# Editing an antibody against a Comamonas phage tail assembly protein

Target, a phage tail assembly protein from Comamonas: MSNKTVENNDNSKSVTLDTPLTLPSGTVITTVIVRKPSAGALRGLALSDLLRLQTDAIQTILPRVTEPMIVKQEVQNLDPADLVQLGTAVSSFLLPKADRADFQSE

Starting antibody Fv, with each chain numbered sequentially: VH: QVQLKQSGPGLVQPSQSLSITCTVSGFSLTSYSVHWVRQSPGKGLEWLGVIMKSGFTFYNTPFTSRLSINKDNSKSQVFFKMNSLQSNDTAIYYCARMVNRRKSQDDYWGQGTLVTVSA VL: DILLTQSPVILSVSPGERVSFSCRASQSVLSALHWYQQRTNGSPRLLIKYASTLMDGIPSRFSGSGSGTDFTLSINSVESEDIADYYCQQPVSFRLTFGAGTKLELK

Predicted complex (target, then binder):
């Protein structure tokens, strides 16, 4: 069994997908880095919708904050559990730094 | 030993404000968040909001206009205030320290404060 | 909001019987599902955190399972002290939600 490497810091969080995602290019994504949203990445989104994990809000922001970029069409094909994992990673960055660890994965 | 002890206002007249003080011991408010939950026959257990260790607050949407949660870290006190009470706000109100994936490994609840809003 | 639907509303059992409580979430909550017990005139008491982790001091007859949207709390041999209301709760979103509860009573 390979050990998963998780790399988290104040500006990014690494998420290992339960279901690897195959992009149209043929690239298979197993690990996604979620970056702290900039003010520009939040454009058109209510912070409260992100914090309550409203599906449309999460699907809208993920292309703006994922590395590699997962475009909206591919976000709509994510396994539901992975959508939640990525969504909680994004929403945790909306908290003051001191509070974030309480809502991020270990 | 962790404890959360609540003050009790009892009976409240319609449109008046509710204030509850939750005094904590056995842990620091600079290290743990405190949640507020109420329980009523009509809506069961209903989460009202949280004050986080940093002082950040987040309120359940129906309560954002009339709920205020504050704290004094040095006194180990959390202050719950809700304005404009109506009869459907009759409930038992709890403060609680809830588990999370990191530091908070155990759950602790206050004894509850019964609030009755006269018709 | 993440809705938690508990069934049945009431469980009536004899002492020593096995009983199961169901909680279904309107969207995935991963394994982040907690079970609470509340006895008459008591505050809620956490039994199981994160679907399956039994809290210290809770009898081993209690267990939890499930992930995603379907979760089960089980008591493998009901005792009279287990008479209570049982609630599930999710902390996945900042807006925490509870199920409406299942009442356990003795025949």
């Amino acid at each position: 069994m390979s050990n998963k490497t998780v790399e988290n810091n104040d500006n990014s969080k690494s998420v290992t997908l339960d279901t690897p995602l195959t992009l149209p290019s043929g690239t298979v994504i197993t690990t996604v880095i979620v970056r702290k949203p900039s003010a520009g990445a939040l454009r058109g989104l209510a912070l409260s919708d992100l914090l309550r994990l409203q599906t449309d809000a999460i699907q809208t922001i993920l292309p703006r904050v994922t590395e590699p970029m997962i475009v909206k069409q591919e976000v709509q094909n994510l396994d539901p559990a992975d959508l939640v994992q990525l969504g909680t990673a994004v929403s945790s960055f909306l908290l003051p730094k001191a509070d974030r660890a309480d809502f991020q994965s270990e | 030993q962790v404890q959360l002890k609540q003050s009790g206002p009892g009976l409240v007249q319609p449109s008046q404000s509710l204030s509850i003080t939750c005094t904590v011991s056995g842990f620091s408010l600079t290290s743990y968040s405190v949640h507020w939950v109420r329980q009523s026959p009509g809506k069961g257990l209903e989460w009202l909001g949280v004050i986080m260790k940093s002082g950040f607050t987040f309120y359940n949407t129906p309560f954002t206009s009339r709920l205020s949660i504050n704290k004094d870290n040095s006194k180990s006190q959390v202050f719950f205030k809700m304005n404009s009470l109506q009869s459907n706000d009759t409930a038992i109100y709890y403060c609680a320290r809830m588990v999370n994936r990191r530091k908070s490994q155990d759950d602790y609840w206050g004894q509850g404060t019964l609030v009755t809003v006269s018709a | 909001d993440i809705l938690l639907t508990q069934s049945p509303v009431i469980l009536s059992v004899s002492p020593g019987e096995r009983v199961s409580f169901s909680c279904r979430a309107s969207q995935s909550v991963l394994s982040a599902l907690h079970w609470y017990q509340q006895r008459t005139n008591g505050s809620p008491r956490l039994l199981i955190k994160y679907a399956s982790t039994l809290m210290d001091g809770i009898p081993s007859r209690f267990s939890g399972s499930g992930s995603g949207t379907d979760f089960t709390l089980s008591i493998n041999s009901v005792e009279s002290e287990d008479i209570a209301d049982y609630y599930c709760q999710q902390p996945v979103s900042f807006r925490l939600t509870f199920g409406a509860g299942t009442k356990l009573e003795l025949k």

All structures and binding effects described here were computed, and none was measured in a laboratory.

## 1. Heavy-chain S54R

The S54R variant looked like a far worse predicted binder than the baseline, which was the starting design. Heavy-chain Ser54, in CDR-H2, had hydrogen-bonded to target Asp99 through both its backbone and its side chain. Arginine gave no reliable pose. Although its charge complements aspartate, it was probably too long for such a close contact.

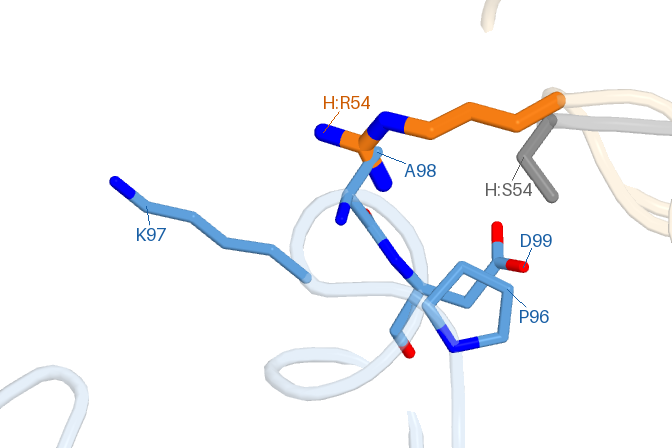
Heavy-chain S54R overlaid on the baseline pose near target Pro96 to Asp99, with the old side chain gray, the new one orange and target residues blue. Dashes in these pictures mark polar contacts in a single prediction; a bond that most other predictions lack is treated as absent in the text.

## 2. Heavy-chain S54Y

Honestly, the S54Y mutant looked like a big step backward in predicted binding. The model could not place it with confidence. Tyrosine retains a hydroxyl, but at the far end of a ring, where it presumably could not reproduce serine's bond to target Asp99.

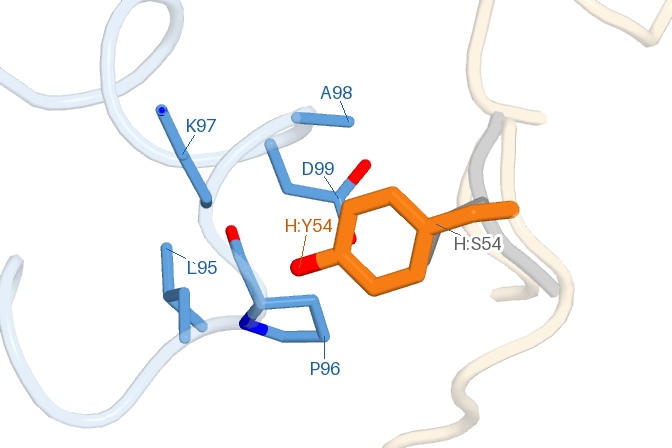
Heavy-chain S54Y overlaid on the baseline pose near target Leu95 to Asp99.

## 3. Light-chain L30I

In comparison to the baseline, the binder carrying L30I showed a loss of predicted affinity. Light-chain Leu30, in CDR-L1, had rested against the helical target residues Ala81, Val84 and Gln85, whereas isoleucine only grazed Gln85. The two side chains are equal in size, so branching nearer the backbone probably spoiled the fit.

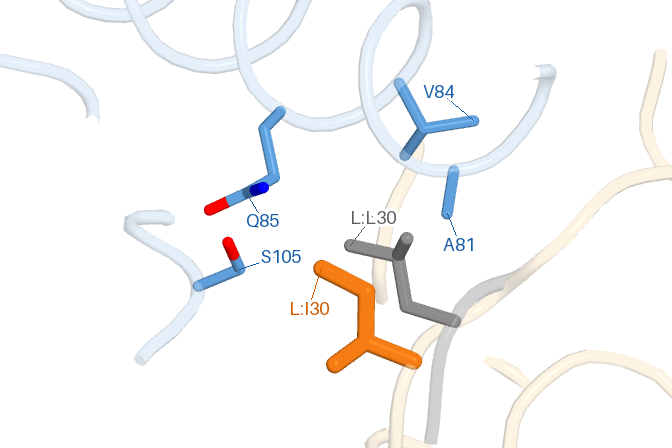
Light-chain L30I beside target Ala81, Val84 and Gln85.

## 4. Heavy-chain S54I

The predicted verdict on S54I was much weaker binding. No dependable pose emerged. Isoleucine has no hydroxyl to offer target Asp99 and would put a branched hydrocarbon beside its charge, a likely penalty.

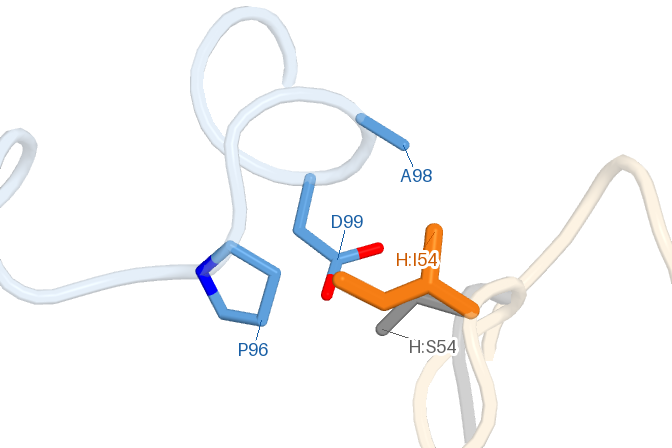
Heavy-chain S54I overlaid on the baseline pose near target Pro96, Ala98 and Asp99.

## 5. Heavy-chain F56L

The F56L variant looked like a much poorer binder than the baseline in the prediction. Heavy-chain Phe56, in CDR-H2, had lain against Leu95 and Pro96 in a target loop. With leucine the pose became uncertain, suggesting that hydrophobicity alone was insufficient. A flat aromatic face often pairs well with a proline ring.

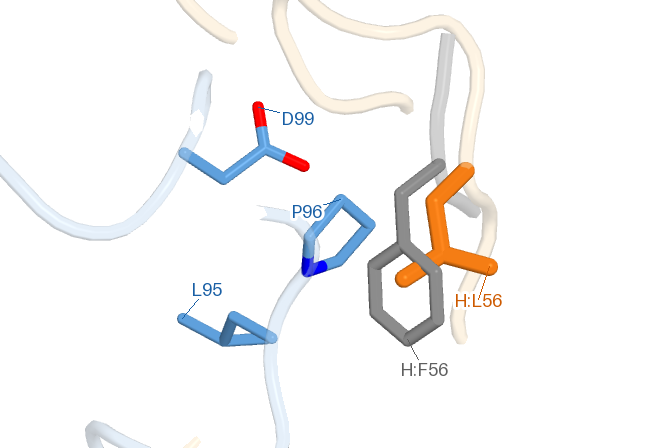
Heavy-chain F56L beside target Leu95, Pro96 and Asp99.

## 6. Light-chain F94W+R95E

In predicted binding, the F94W+R95E mutant looked like a wash. In CDR-L3, light-chain Trp94 kept phenylalanine's backbone bond to target Leu51 and its packing on target Leu51, Leu95 and Phe103. Light-chain Glu95 replaced a like-charge pairing with target Arg52 by a salt bridge.

Heavy-chain Phe58 and Tyr59 also reached target Arg52, and light-chain Ser31 bonded to target Glu106. These additions did not explain the flat result, and one edit may have offset the other. Neither was kept.

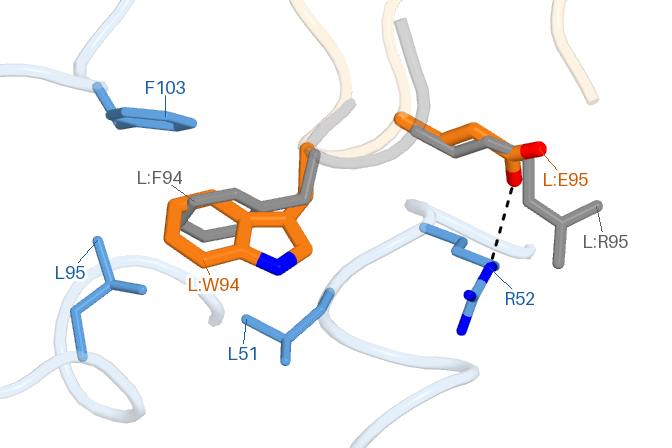
Light-chain F94W+R95E beside target Leu51, Arg52, Leu95 and Phe103.

## 7. Heavy-chain M52T+K53L

Relative to the baseline, the binder carrying M52T+K53L showed essentially no change in predicted affinity. In CDR-H2, heavy-chain Thr52 retained methionine's packing on target Asp99 and added a hydrogen bond to it. Heavy-chain Leu53 lay against target Ala98 and Asp99, giving up lysine's bond to the Ala98 backbone and its salt bridge with target Asp102.

The new bond may have compensated, but the pose also changed, which obscured each edit's contribution. The baseline stayed as it was.

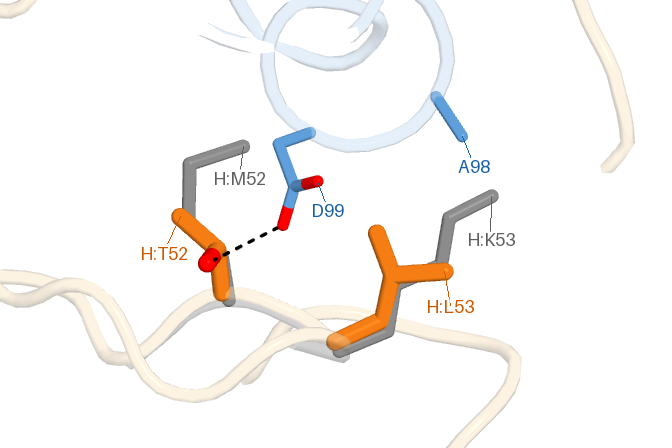
Heavy-chain M52T+K53L near target Ala98 and Asp99, with the old binder overlaid on the new pose.

## 8. Heavy-chain K53H

The computed verdict on K53H was that binding worsened sharply. The complex had no trustworthy pose. Histidine is shorter than lysine and mostly uncharged, so it probably could not sustain the links to target Ala98 and Asp102. Leucine had been tolerated without them, but only alongside M52T and in a different pose.

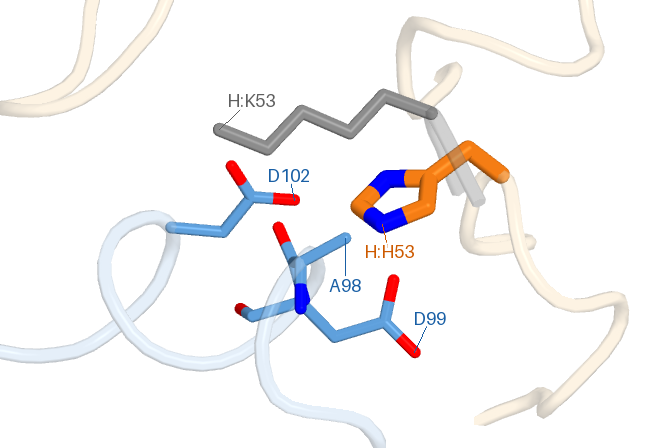
Heavy-chain K53H beside target Ala98, Asp99 and Asp102.

## 9. Heavy-chain F56Y

The F56Y variant looked like a worse predicted binder than the baseline. The drop was smaller than with leucine, though this pose too was uncertain. Keeping the ring may have helped, while the added hydroxyl perhaps fitted poorly near target Leu95 and Pro96.

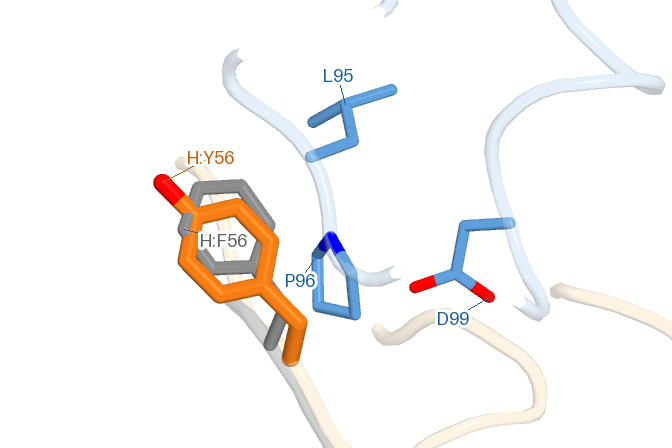
Heavy-chain F56Y beside target Leu95, Pro96 and Asp99.

## 10. Light-chain F94L

Honestly, the F94L mutant looked like an improvement in predicted binding. Light-chain Leu94 preserved the backbone bond to target Leu51 and the packing on Leu51 and Phe103, but lost touch with target Leu95. Heavy-chain Met52 picked up that residue, and heavy-chain Arg101 met target Ser105 and bonded to its backbone.

The smaller side chain may have let the antibody settle more favorably. This candidate became the baseline.

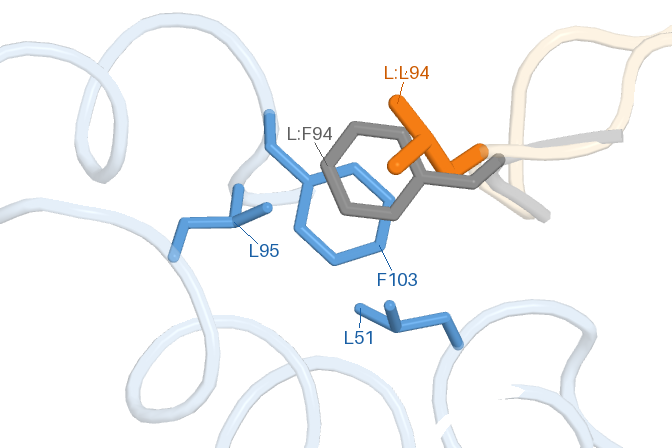
Light-chain F94L beside target Leu51, Leu95 and Phe103.

## 11. Heavy-chain S54F + light-chain L30M

Compared with the new baseline, the binder carrying S54F+L30M showed a large loss of predicted affinity. Without a reliable pose, neither the serine's bonds to target Asp99 nor the leucine's packing on target Ala81, Val84 and Gln85 could be followed. Phenylalanine resembled the earlier bulky replacements of heavy-chain Ser54, but this pair could not apportion the loss.

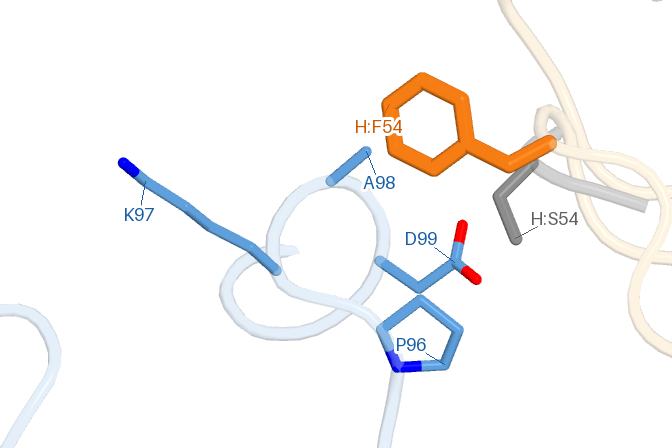
Heavy-chain S54F overlaid on the baseline pose near target Pro96 to Asp99.

## 12. Light-chain S28N

The modelled verdict on S28N was improved binding. In CDR-L1, light-chain Ser28 had touched only target Pro80, while asparagine reached both Pro80 and Ala81. A modest increase in size apparently extended coverage of this helix. The edit joined F94L in the baseline.

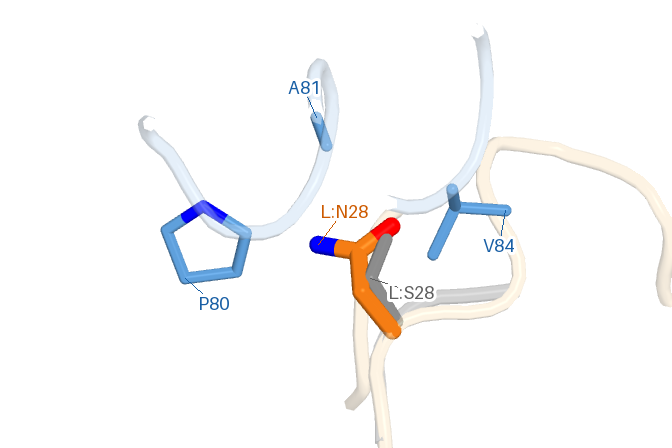
Light-chain S28N beside target Pro80, Ala81 and Val84.

## 13. Light-chain N28Y+V92A

The N28Y+V92A variant looked like a weaker predicted binder than the baseline. Light-chain Tyr28 kept target Pro80 but lost Ala81. In CDR-L3, light-chain Val92 had packed against target Leu53, whereas alanine merely brushed Leu53 and Phe103. Light-chain Leu30 also lost target Gln85.

Heavy-chain Lys53 gained packing on target Ala98, and light-chain Gln27 bonded to the target Leu53 backbone. The thinner packing elsewhere probably outweighed these gains, though either edit could have been responsible.

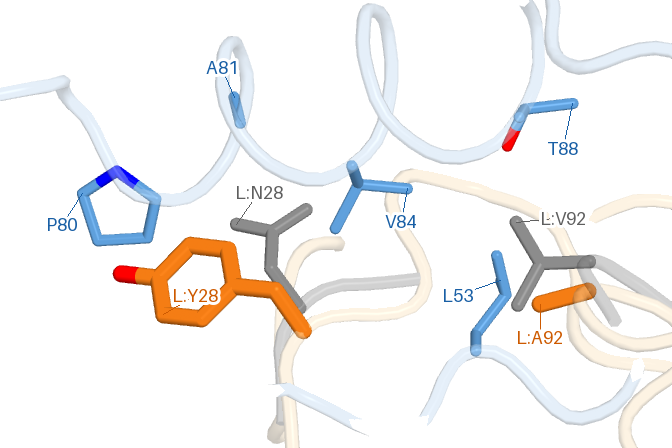
Light-chain N28Y+V92A beside target Leu53, Pro80, Ala81 and Val84.

## 14. Heavy-chain K53Y+S54N

The K53Y+S54N mutant looked like a major step backward in predicted binding. It replaced both the lysine that engaged target Ala98 and Asp102 and the serine that bonded to Asp99 and by then also touched Pro96. No credible pose resulted. Even a fairly small polar residue at heavy-chain position 54 did not preserve the interface here, although the tyrosine confounded that test.

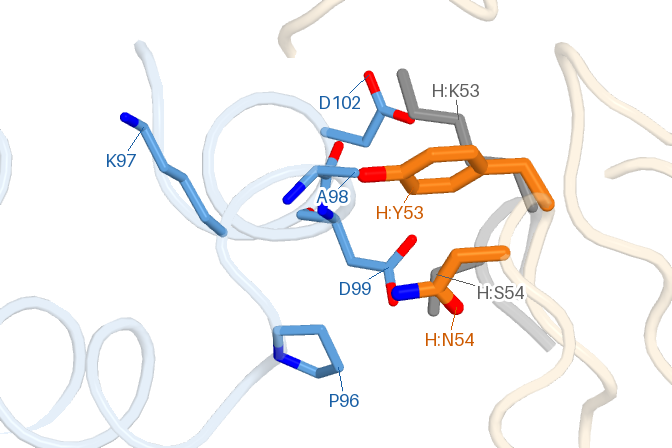
Heavy-chain K53Y+S54N overlaid on the baseline pose near target Pro96 to Asp99 and Asp102.

## 15. Light-chain L30M

In comparison to the baseline, the binder carrying L30M alone showed a steep fall in predicted affinity. Methionine still lay against target Ala81 and Val84 but missed Gln85. Its flexible, unbranched chain may have fitted the helix less snugly than leucine, though this small contact change hardly explained so large a drop.

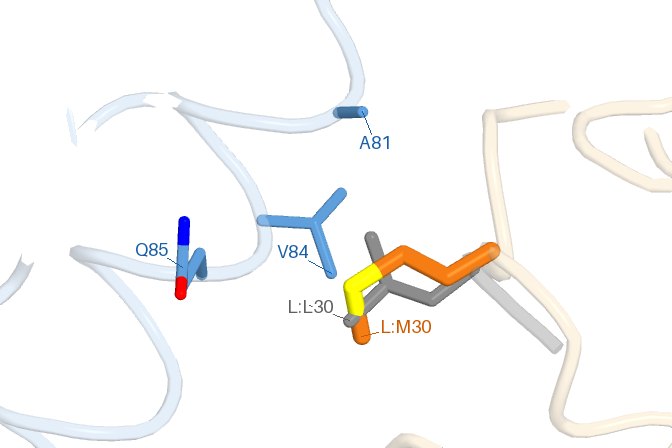
Light-chain L30M beside target Ala81, Val84 and Gln85.

## 16. Light-chain S93R

The predicted verdict on S93R was that binding worsened greatly. Light-chain Ser93, in CDR-L3, had nestled against target Arg52 and Leu53. The arginine variant could not be positioned reliably. Crowding and repulsion from target Arg52 were both plausible causes.

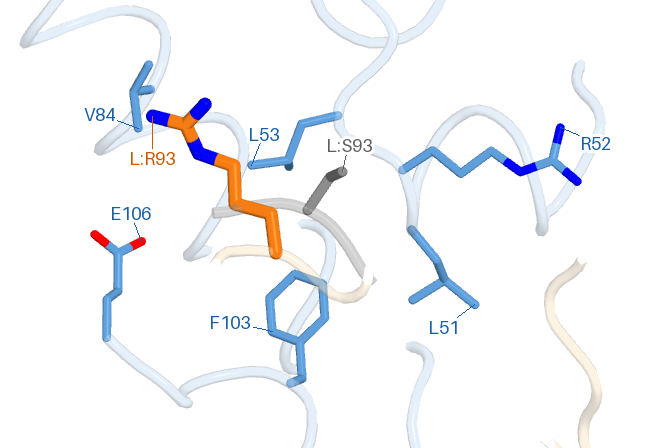
Light-chain S93R beside target Leu51, Arg52, Leu53 and Phe103.

## 17. Light-chain S93A+R95I

The S93A+R95I variant looked like a better predicted binder than the baseline. Light-chain Ala93 stayed against target Arg52 but let go of Leu53. Light-chain Ile95 kept arginine's packing on target Arg52, and added both packing and a backbone-to-backbone bond with target Leu51.

Elsewhere, heavy-chain Thr61 bonded to target Arg52 and light-chain Gln27 to the target Leu53 backbone. Heavy-chain Phe58 traded target Ser48 for Leu95, and heavy-chain Lys53 lost its bond to target Ala98. Removing a positive charge and fitting closer to target Leu51 may have helped, but neither edit was tested alone. Both entered the baseline.

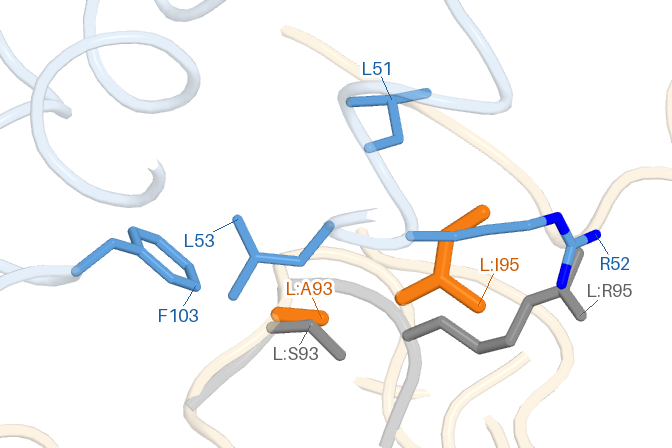
Light-chain S93A+R95I beside target Leu51, Arg52, Leu53 and Phe103.

## 18. Light-chain L30F

Honestly, the L30F mutant looked like a large setback in predicted binding. Phenylalanine kept target Val84 and Gln85 but exchanged Ala81 for Ser105. Light-chain Asn28 also lost target Pro80, and light-chain Val92 lost target Leu53. The larger ring seemed to disturb its neighbors' fit, and the edit was dropped.

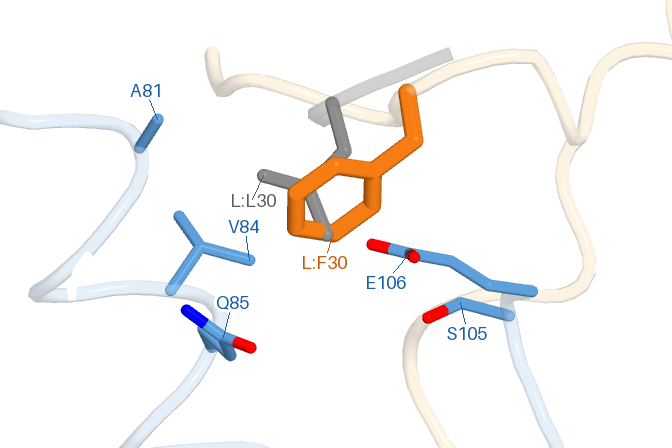
Light-chain L30F beside target Ala81, Val84, Gln85 and Ser105.

## The final design

The best design was candidate 17, carrying light-chain S28N+S93A+F94L+R95I and an unchanged heavy chain. It had a confidently modelled interface and was predicted to bind far better than the start.

Final sequence: VH: QVQLKQSGPGLVQPSQSLSITCTVSGFSLTSYSVHWVRQSPGKGLEWLGVIMKSGFTFYNTPFTSRLSINKDNSKSQVFFKMNSLQSNDTAIYYCARMVNRRKSQDDYWGQGTLVTVSA VL: DILLTQSPVILSVSPGERVSFSCRASQNVLSALHWYQQRTNGSPRLLIKYASTLMDGIPSRFSGSGSGTDFTLSINSVESEDIADYYCQQPVALILTFGAGTKLELK

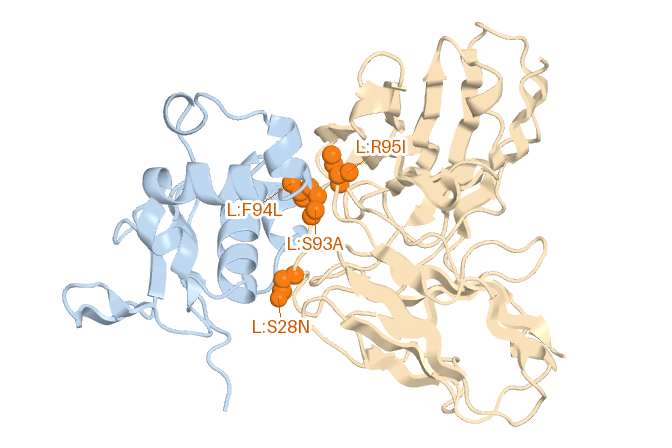
The final complex, with the target pale blue, the binder pale orange and side chains that differ from the start as orange spheres.

## What the predictions favored

Around target Leu51 and Arg52, the predictions favored a small residue at light-chain position 93 and aliphatic ones at 94 and 95. Light-chain Leu94 and Ile95 both made backbone bonds to target Leu51, and Leu94 finally packed on target Leu51, Ser91, Leu95 and Phe103. Light-chain Val92 covered target Leu53. Target Arg52 found polar partners in two framework residues, heavy-chain Thr61 and light-chain Asp1. Arginine at light-chain position 93 was strongly disfavored.

On the target helix bearing Pro80, Ala81, Val84 and Gln85, shape appeared decisive. The predictions favored asparagine at light-chain position 28 and leucine at 30, where isoleucine, methionine and phenylalanine all fared worse.

From target Leu95 to Asp102, they favored the original CDR-H2: heavy-chain Phe56 against Leu95 and Pro96, the small hydroxyl-bearing Ser54 bonded to Asp99, and Lys53 paired with Asp102. That lysine was replaced without predicted loss only by leucine together with M52T. The changes to avoid here were histidine at heavy-chain position 53, leucine or tyrosine at 56, and bulky side chains at 54.